Client: Which surface of the target does this binder cover?

Consultant: A largely hydrophobic patch where strands and helices meet, bordered by a polar loop and a few charged side chains. The target is ATP synthase subunit delta from unclassified Candidatus Saccharibacteria, possibly just one domain of it.

Client: Here is the target sequence: MAPEPETAKPAKTAMKLPVLVSSPVDVGRLVRELQVIDESMLQLKLRKGTAAVRLPKTSQLMDQTAQLNKLNLLHVADRKQLQTFLETVVAKAPVLHISFSADPSVPFIEKLITWLRREIHPQILLTIGLQPNTGAGCMVRSTNHYFDFTLRKKFADNHQLLLDKLAPKAGKT

And here is the starting minibinder, 65 residues long: DSYFSAEEIKEEIKELAAEYKEVSKEIEEEPSEELEEIKAALLVALFPFAEASGMPIEELKKLIQ

Predicted complex (target, then binder):
Amino acid sequence: MAPEPETAKPAKTAMKLPVLVSSPVDVGRLVRELQVIDESMLQLKLRKGTAAVRLPKTSQLMDQTAQLNKLNLLHVADRKQLQTFLETVVAKAPVLHISFSADPSVPFIEKLITWLRREIHPQILLTIGLQPNTGAGCMVRSTNHYFDFTLRKKFADNHQLLLDKLAPKAGKT
Amino acid sequence: DSYFSAEEIKEEIKELAAEYKEVSKEIEEEPSEELEEIKAALLVALFPFAEASGMPIEELKKLIQ
């Protein structure tokens, strides 16, 4: 259940990804589906010159994307707007590859991606893996960095923990 | 790994949250792609620890504000 009311007013100029569209695979599905919709609508228009009154069957991902962005996919302009947005996401969206120590629930992933898109980047995408036997926590790979936040890693680095407790902090804490 | 109590995990959360806030302050002073990646990774790490310790997400939000 979304906590914000329907009348919440973010900046209106930016299109958004619904939380269901969480991974690069999901974005790829939207791109391919939009192409199929465009071809279907063109074929119907060419036949007898009649504008289609009904879309072909659309996926849940496409429905939520269109609904979130208030798009009517019967309209060419709205499909072009969506195509441009999705191309930008494919080209520029940051991707985090996360390996959890335990299988995360769907509600957990939805909360995580909501926070990441609010705090870090509005179009951030996730690729989720599972690495059991690493203890609690996760491992994160971004474009330039790899981070191991598992508790197993922390205990392997006992000298680092000891140094942090013994040394005064430079500058701030 | 089952050696960690909820209290030990909550202490780890507090350490990561403090680092998250410090990195956020550093970004405000000098924006950096490297620091943004670190900030994202810290935010991701906080979630599984909060789940493992039973900390509500609303409490986690307060720690990183």
């Amino acid at each position: 259940m979304a906590p914000e009311p329907e009348t919440a007013k973010p900046a209106k100029t930016a299109m958004k990804l619904p939380v269901l569209v969480s991974s690069p695979v999901d974005v790829g599905r939207l791109v391919r589906e939009l192409q199929v919709i465009d071809e279907s609508m063109l074929q119907l228009k060419l036949r007898k010159g009649t504008a289609a009154v009904r879309l072909p069957k659309t996926s849940q991902l496409m429905d939520q994307t269109a609904q979130l962005n208030k798009l009517n996919l019967l309209h060419v302009a709205d499909r072009k707007q969506l195509q441009t947005f999705l191309e930008t996401v494919v080209a520029k969206a940051p991707v985090l590859h996360i390996s959890f120590s335990a299988d995360p629930s769907v509600p957990f992933i939805e909360k995580l991606i909501t926070w990441l898109r609010r705090e870090i980047h509005p179009q951030i995408l996730l690729t989720i893996g599972l690495q059991p036997n690493t203890g609690a926590g996760c491992m994160v790979r971004s474009t330039n960095h790899y981070f191991d936040f598992t508790l197993r890693k922390k205990f392997a680095d006992n000298h680092q923990l000891l140094l942090d407790k013994l040394a005064p902090k430079a500058g701030k804490t | 790994d089952s050696y960690f109590s909820a209290e030990e995990i909550k202490e780890e959360i507090k350490e990561l949250a403090a680092e998250y806030k410090e990195v956020s302050k550093e970004i405000e002073e000098e924006p950096s792609e490297e620091l943004e990646e670190i900030k994202a990774a810290l935010l991701v790490a906080l979630f599984p620890f909060a789940e493992a310790s039973g900390m509500p997400i609303e409490e986690l939000k307060k720690l990183i504000q």

How do they fit together?

Consultant: The binder's second helix lies across the patch. Its first helix and opening loop reach the area around target L151, while its third helix leans against target W115. Every structure and outcome here is a computed prediction, with no laboratory measurement behind it.

Client: What does the binder substitution F47->S do, in the second helix?

Consultant: Predicted affinity falls. F47 nestles among target F108, K111, L112 and W115, whereas the serine design cannot be placed reliably on the target. A small polar side chain probably leaves that greasy hollow unfilled. The starting design remains the current lead.

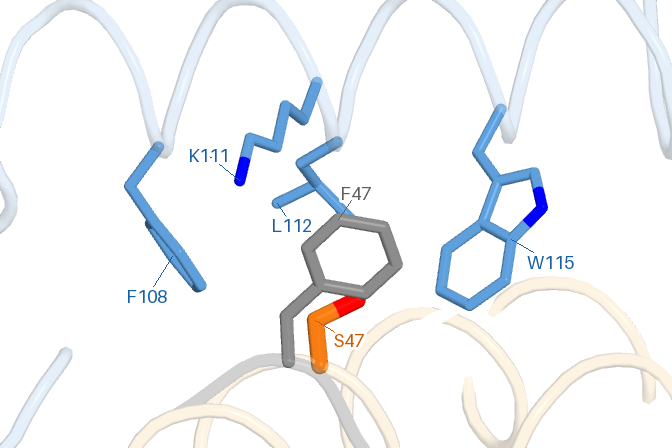
F47->S beside target F108, K111, L112 and W115, with the old side chain gray, the new one orange and target residues blue. In every panel, a dashed line is a polar contact in that particular model; the description keeps to bonds found in a majority of the models.

Client: And D1->N, at the binder's very beginning?

Consultant: Predicted affinity is about the same. Neither residue keeps up a contact with the target, so the charge on this loop seems to matter little. The substitution is not kept.

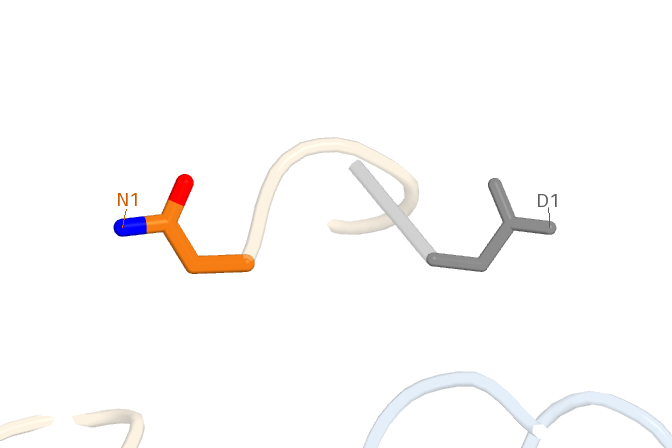
D1->N, with the old binder laid onto the new pose and no target residue near enough to draw.

Client: What about F4->Y, in the same loop?

Consultant: It makes a comparable predicted binder, and the lead stands. Both rings rest against target L151 and F155. Tyrosine adds hydrogen bonds to the backbone of target L151 and R152, while binder P48 loses touch with target F108. The new bonds may only offset that loss, or the cost of taking water away from the hydroxyl.

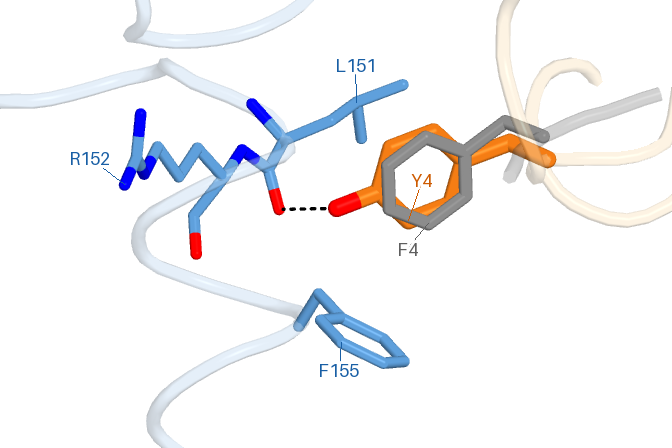
F4->Y with target L151, R152 and F155.

Client: How does E34->D fare, early in the second helix?

Consultant: Predicted affinity rises, and this design becomes the current lead. Aspartate keeps the negative charge on a side chain one carbon shorter. Both residues lie against target H145, so the contacts do not explain the gain.

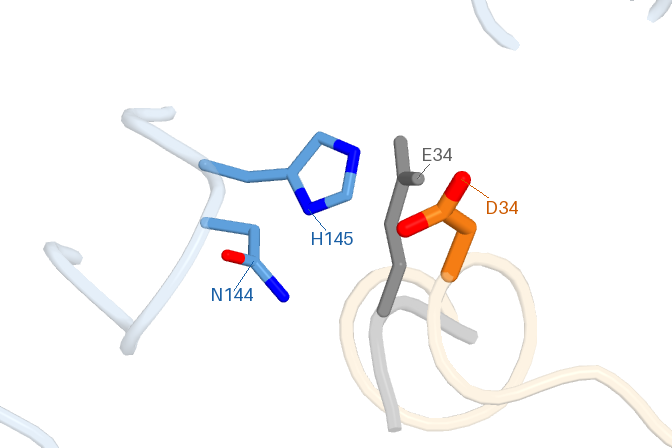
E34->D near target N144 and H145.

Client: And the same exchange in the first helix, E15->D?

Consultant: Predicted affinity holds level, so E15 stays. In the lead it forms a salt bridge with target K154, whereas the shorter aspartate has no lasting partner on the target. That bridge appears to be worth little, as is common for charge pairs exposed to water.

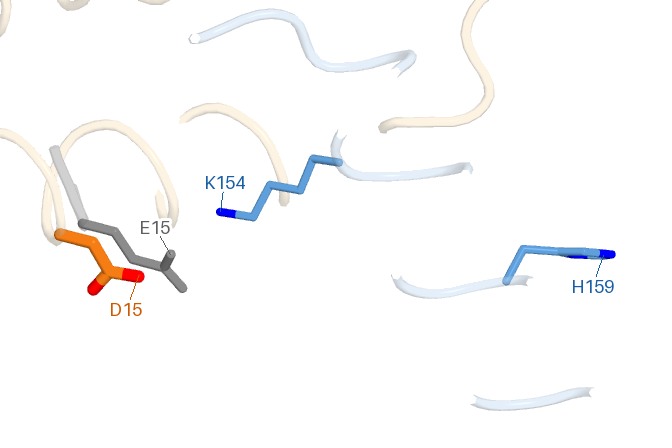
E15->D with target K154 and H159.

Client: What happens with Y20->K, also in the first helix?

Consultant: It is predicted to destabilize the complex greatly and is dropped. Y20 only grazes target E119, yet with lysine the binder has no dependable placement. So slight a contact hardly explains this. The tyrosine may instead help hold the binder's own helices together.

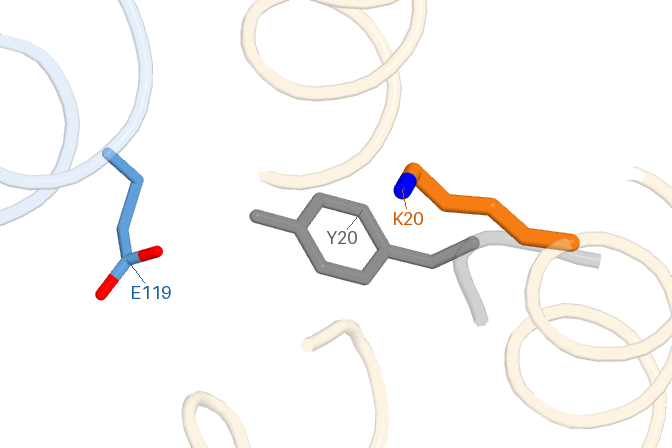
Y20->K near target E119, with the variant laid onto the earlier design's pose.

Client: What about F49->V, toward the end of the second helix?

Consultant: That is a poorer predicted binder. F49 covers target A136, G137 and L151, while valine merely brushes L151. The salt bridge from binder E15 to target K154 also goes. Valine is hydrophobic but probably too short to span this surface, and F49 stays.

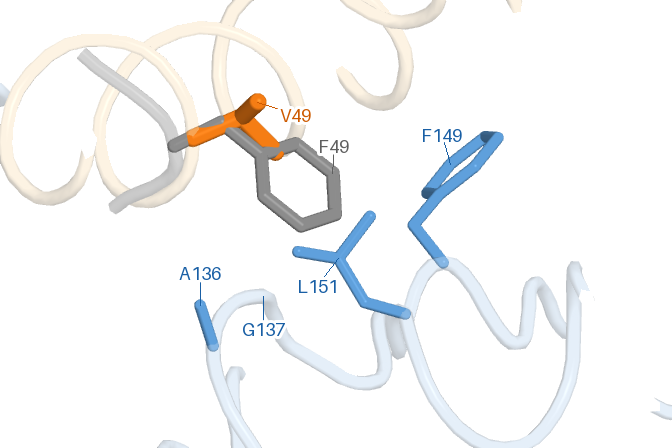
F49->V with target A136, G137, F149 and L151.

Client: How does E37->S turn out, back along that helix?

Consultant: Predicted affinity falls, leaving the lead as it is. E37 hydrogen bonds to target S142, N144 and H145, including the backbone of N144. Serine just sits against H145. It seems to lack the reach and the carboxylate needed to engage this polar loop.

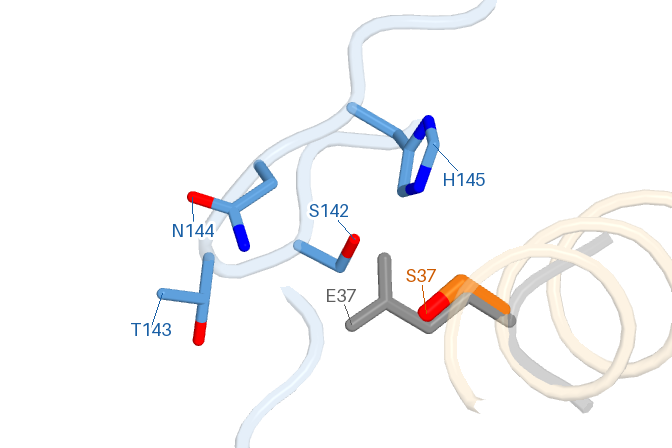
E37->S beside target S142, T143, N144 and H145.

Client: And F47->E?

Consultant: Predicted affinity falls steeply, so it is discarded. The ring's fit against target F108, K111, L112 and W115 gives way to an uncertain binding arrangement. Although K111 offers a positive charge nearby, burying a carboxylate among the other, nonpolar residues is likely to be costly.

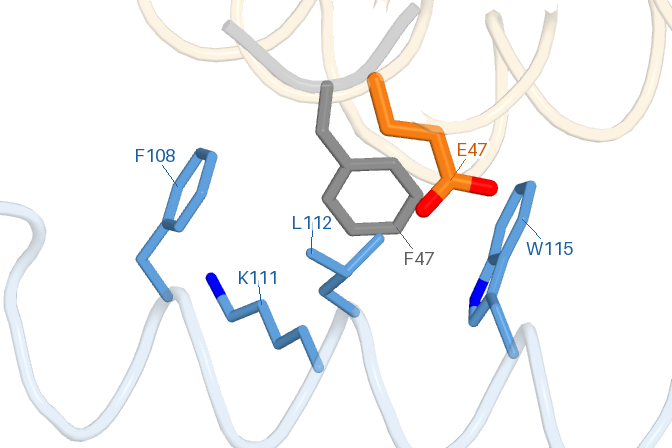
F47->E among target F108, K111, L112 and W115, with the variant laid onto the earlier design's pose.

Client: What does F47->I give?

Consultant: A much poorer predicted binder than the lead. Where phenylalanine settles between target F108 and W115, isoleucine yields no trustworthy model of the complex. Hydrophobicity alone is apparently insufficient. Isoleucine branches right beside the backbone, which may suit neither the hollow nor the helix.

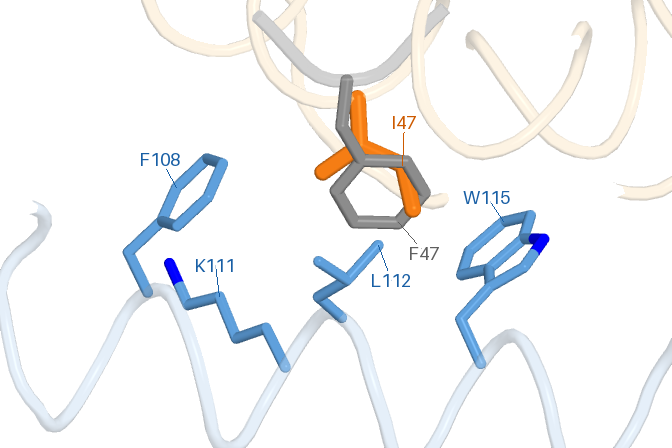
F47->I with target F108, K111, L112 and W115.

Client: And F49->A?

Consultant: It is predicted to destabilize the complex and is set aside. Alanine retains none of the ring's contacts with target A136, G137 and L151. Binder E12 also parts from target L151 and K154, and binder E15 loses its salt bridge. As with valine, the likely problem is missing bulk.

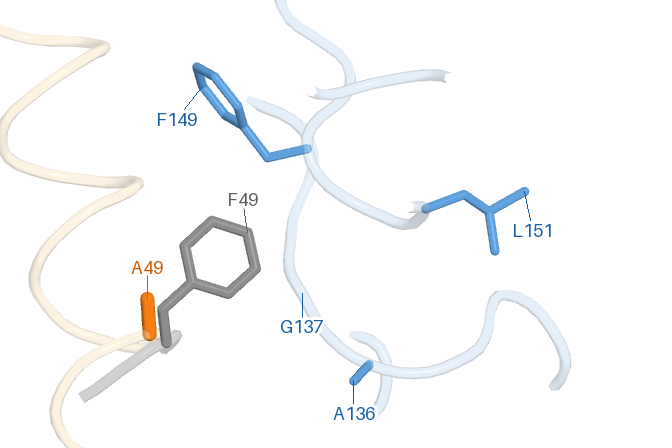
F49->A beside target A136, G137, F149 and L151.

Client: What about A41->V, midway along the second helix?

Consultant: Predicted affinity falls, so alanine stays. Both residues touch target V140, F147 and F149, but with valine, binder E12, I38 and F49 lose contact with target L151, F147 and A136, respectively. This suggests a snug spot against the strands, where extra volume pushes other parts of the binder away.

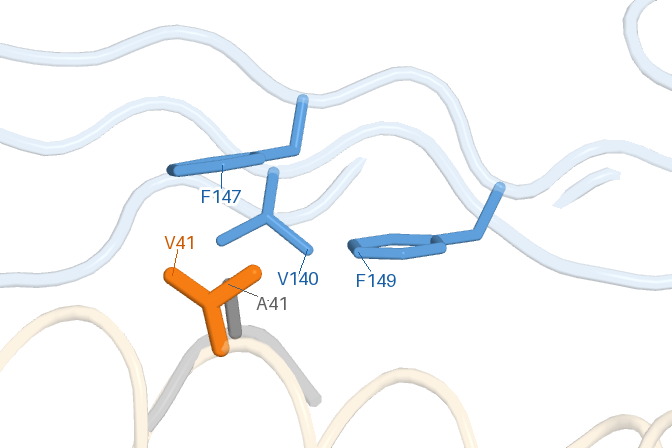
A41->V facing target V140, F147 and F149.

Client: How does E37->N compare with the lead?

Consultant: It is a far poorer predicted binder and is not kept. Glutamate's hydrogen bonds to target S142, N144 and H145 are replaced by a complex too uncertain to read. Asparagine, like serine, is shorter and neutral, so length, charge or both probably matter. The contacts do not show why it fares worse than serine.

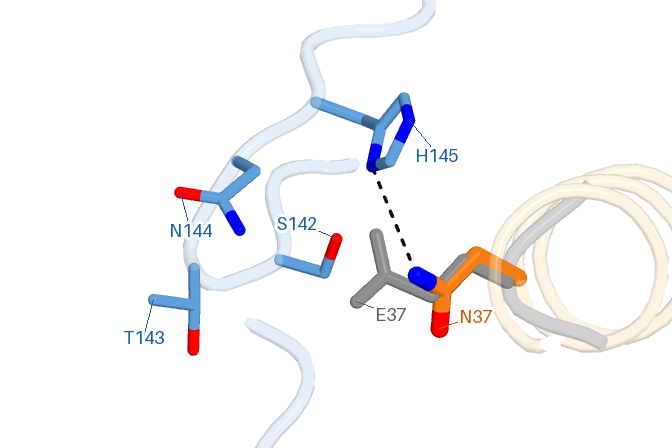
E37->N with target S142, T143, N144 and H145.

Client: And K39->Q, in the same helix?

Consultant: Predicted affinity falls, and K39 is retained. Lysine and glutamine both lie against target I120, so the contacts leave this unexplained. One possibility is that the positive charge helps at a distance, given the nearby target E119.

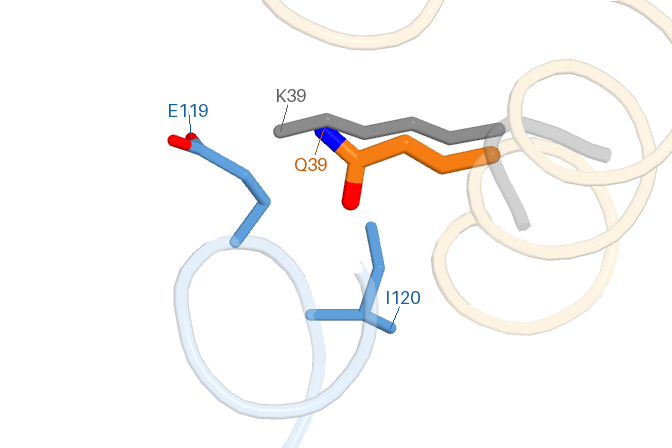
K39->Q near target E119 and I120.

Client: What comes of P48->T, late in the second helix?

Consultant: Predicted affinity rises sharply, making this the current lead, with D34 carried along. Threonine keeps proline's contacts with target F100, G137 and C138, though not F108. Binder A40 gains target L96, while binder E15, F49 and L60 lose target K154, A136 and W115, respectively. Those exchanges do not account for so large a gain. Proline lacks the backbone NH that a helix uses for hydrogen bonding, so replacing it plausibly steadies the main binding helix.

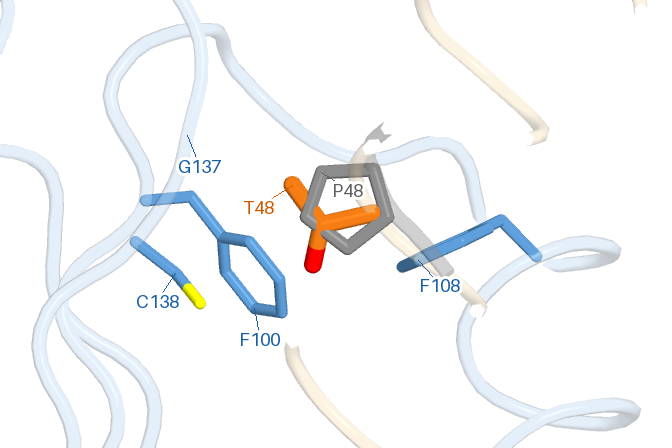
P48->T with target F100, F108, G137 and C138.

Client: On that lead, what does F47->L do?

Consultant: It is predicted to stabilize the complex, and it joins D34 and T48 in the current lead. Leucine still touches target F108, L112 and W115 but releases K111, which now forms a salt bridge with binder E51. Binder L43 also reaches target I120. Leucine is nonpolar, unlike serine and glutamate, and branches farther out than isoleucine, which may let it fill the hollow comfortably. Those other designs still have P48, however, so the comparison is imperfect.

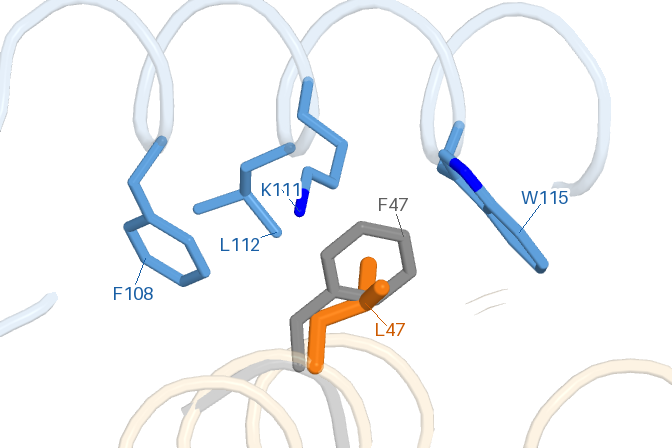
F47->L among target F108, K111, L112 and W115.

Client: What about E12->V, in the first helix?

Consultant: There is no clear change in predicted affinity, so E12 stays. Its salt bridge with target K154 is traded for a hydrophobic contact with target L151, and the two seem to be of similar value.

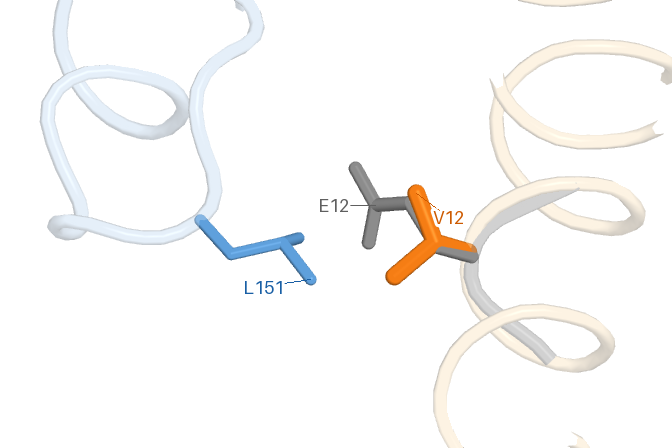
E12->V beside target L151, with the old binder laid onto the new pose.

Client: And A40->N, in the second helix?

Consultant: Predicted affinity falls a long way, and the lead is unchanged. Asparagine touches target I120 just as alanine does, but binder K39, L43 and V44 lose target I120, E119 and L112, respectively. A larger, polar group against a nonpolar side chain probably disturbs how the helix is seated.

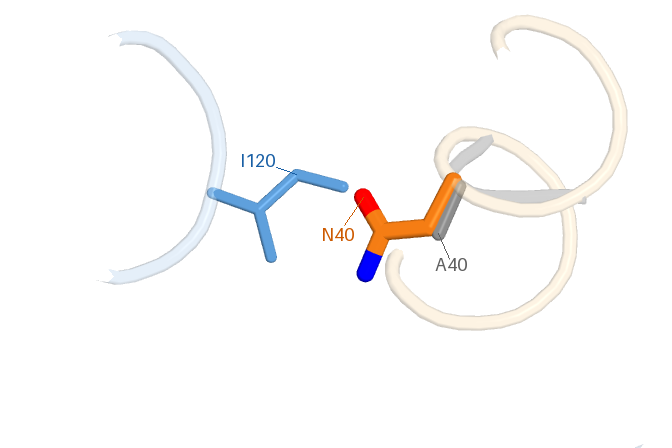
A40->N next to target I120, with the old binder laid onto the new pose.

Client: How does I57->M fare, in the third helix?

Consultant: Predicted stability of the complex is much the same, and I57 is kept. Methionine preserves the contact with target W115 and extends to target K111. The added touch may be too peripheral to count, or be offset by methionine's flexibility.

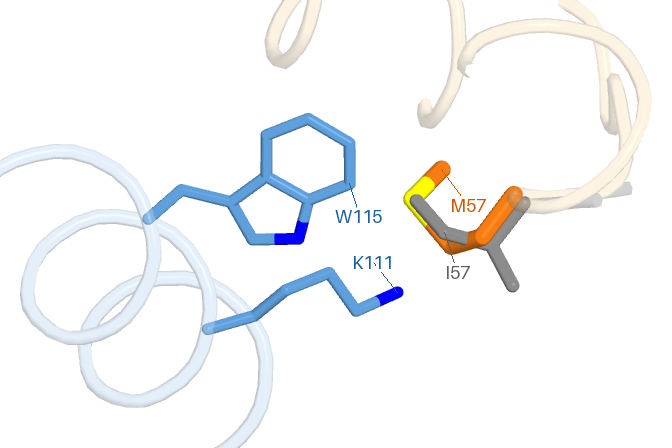
I57->M with target K111 and W115.

Client: Which design is best overall?

Consultant: The one carrying E34->D + F47->L + P48->T, a far better predicted binder than the start, with a confidently modelled interface. Its sequence is: DSYFSAEEIKEEIKELAAEYKEVSKEIEEEPSEDLEEIKAALLVALLTFAEASGMPIEELKKLIQ

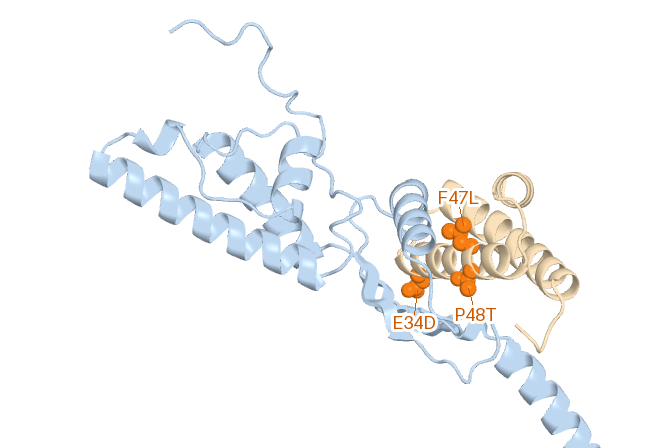
The whole final complex, with the target pale blue, the binder pale orange and the side chains changed by E34->D + F47->L + P48->T as orange spheres.

Client: So what does this target want from a binder?

Consultant: The predictions favor a helix whose side chains match the depth of the hydrophobic patch. That means alanine at binder positions 40 and 41, close against target I120 and the strands, and a large hydrophobic residue such as phenylalanine at 49. They favor leucine at 47, between target F108 and W115, and threonine over proline at 48. Binder L43 and V44 also lie in this core, though no substitution tests them. Toward the polar loop, they favor glutamate at 37 for its hydrogen bonds, aspartate at 34, which hydrogen bonds to target H145 in the final model, and lysine over glutamine at 39.

The same predictions argue against enlarging binder positions 40 or 41, shrinking 49, putting a polar residue or isoleucine at 47, using a shorter neutral residue at 37, or swapping Y20 for lysine. The substitutions at binder positions 1, 4, 12, 15 and 57 hardly move predicted affinity, even where they add a contact.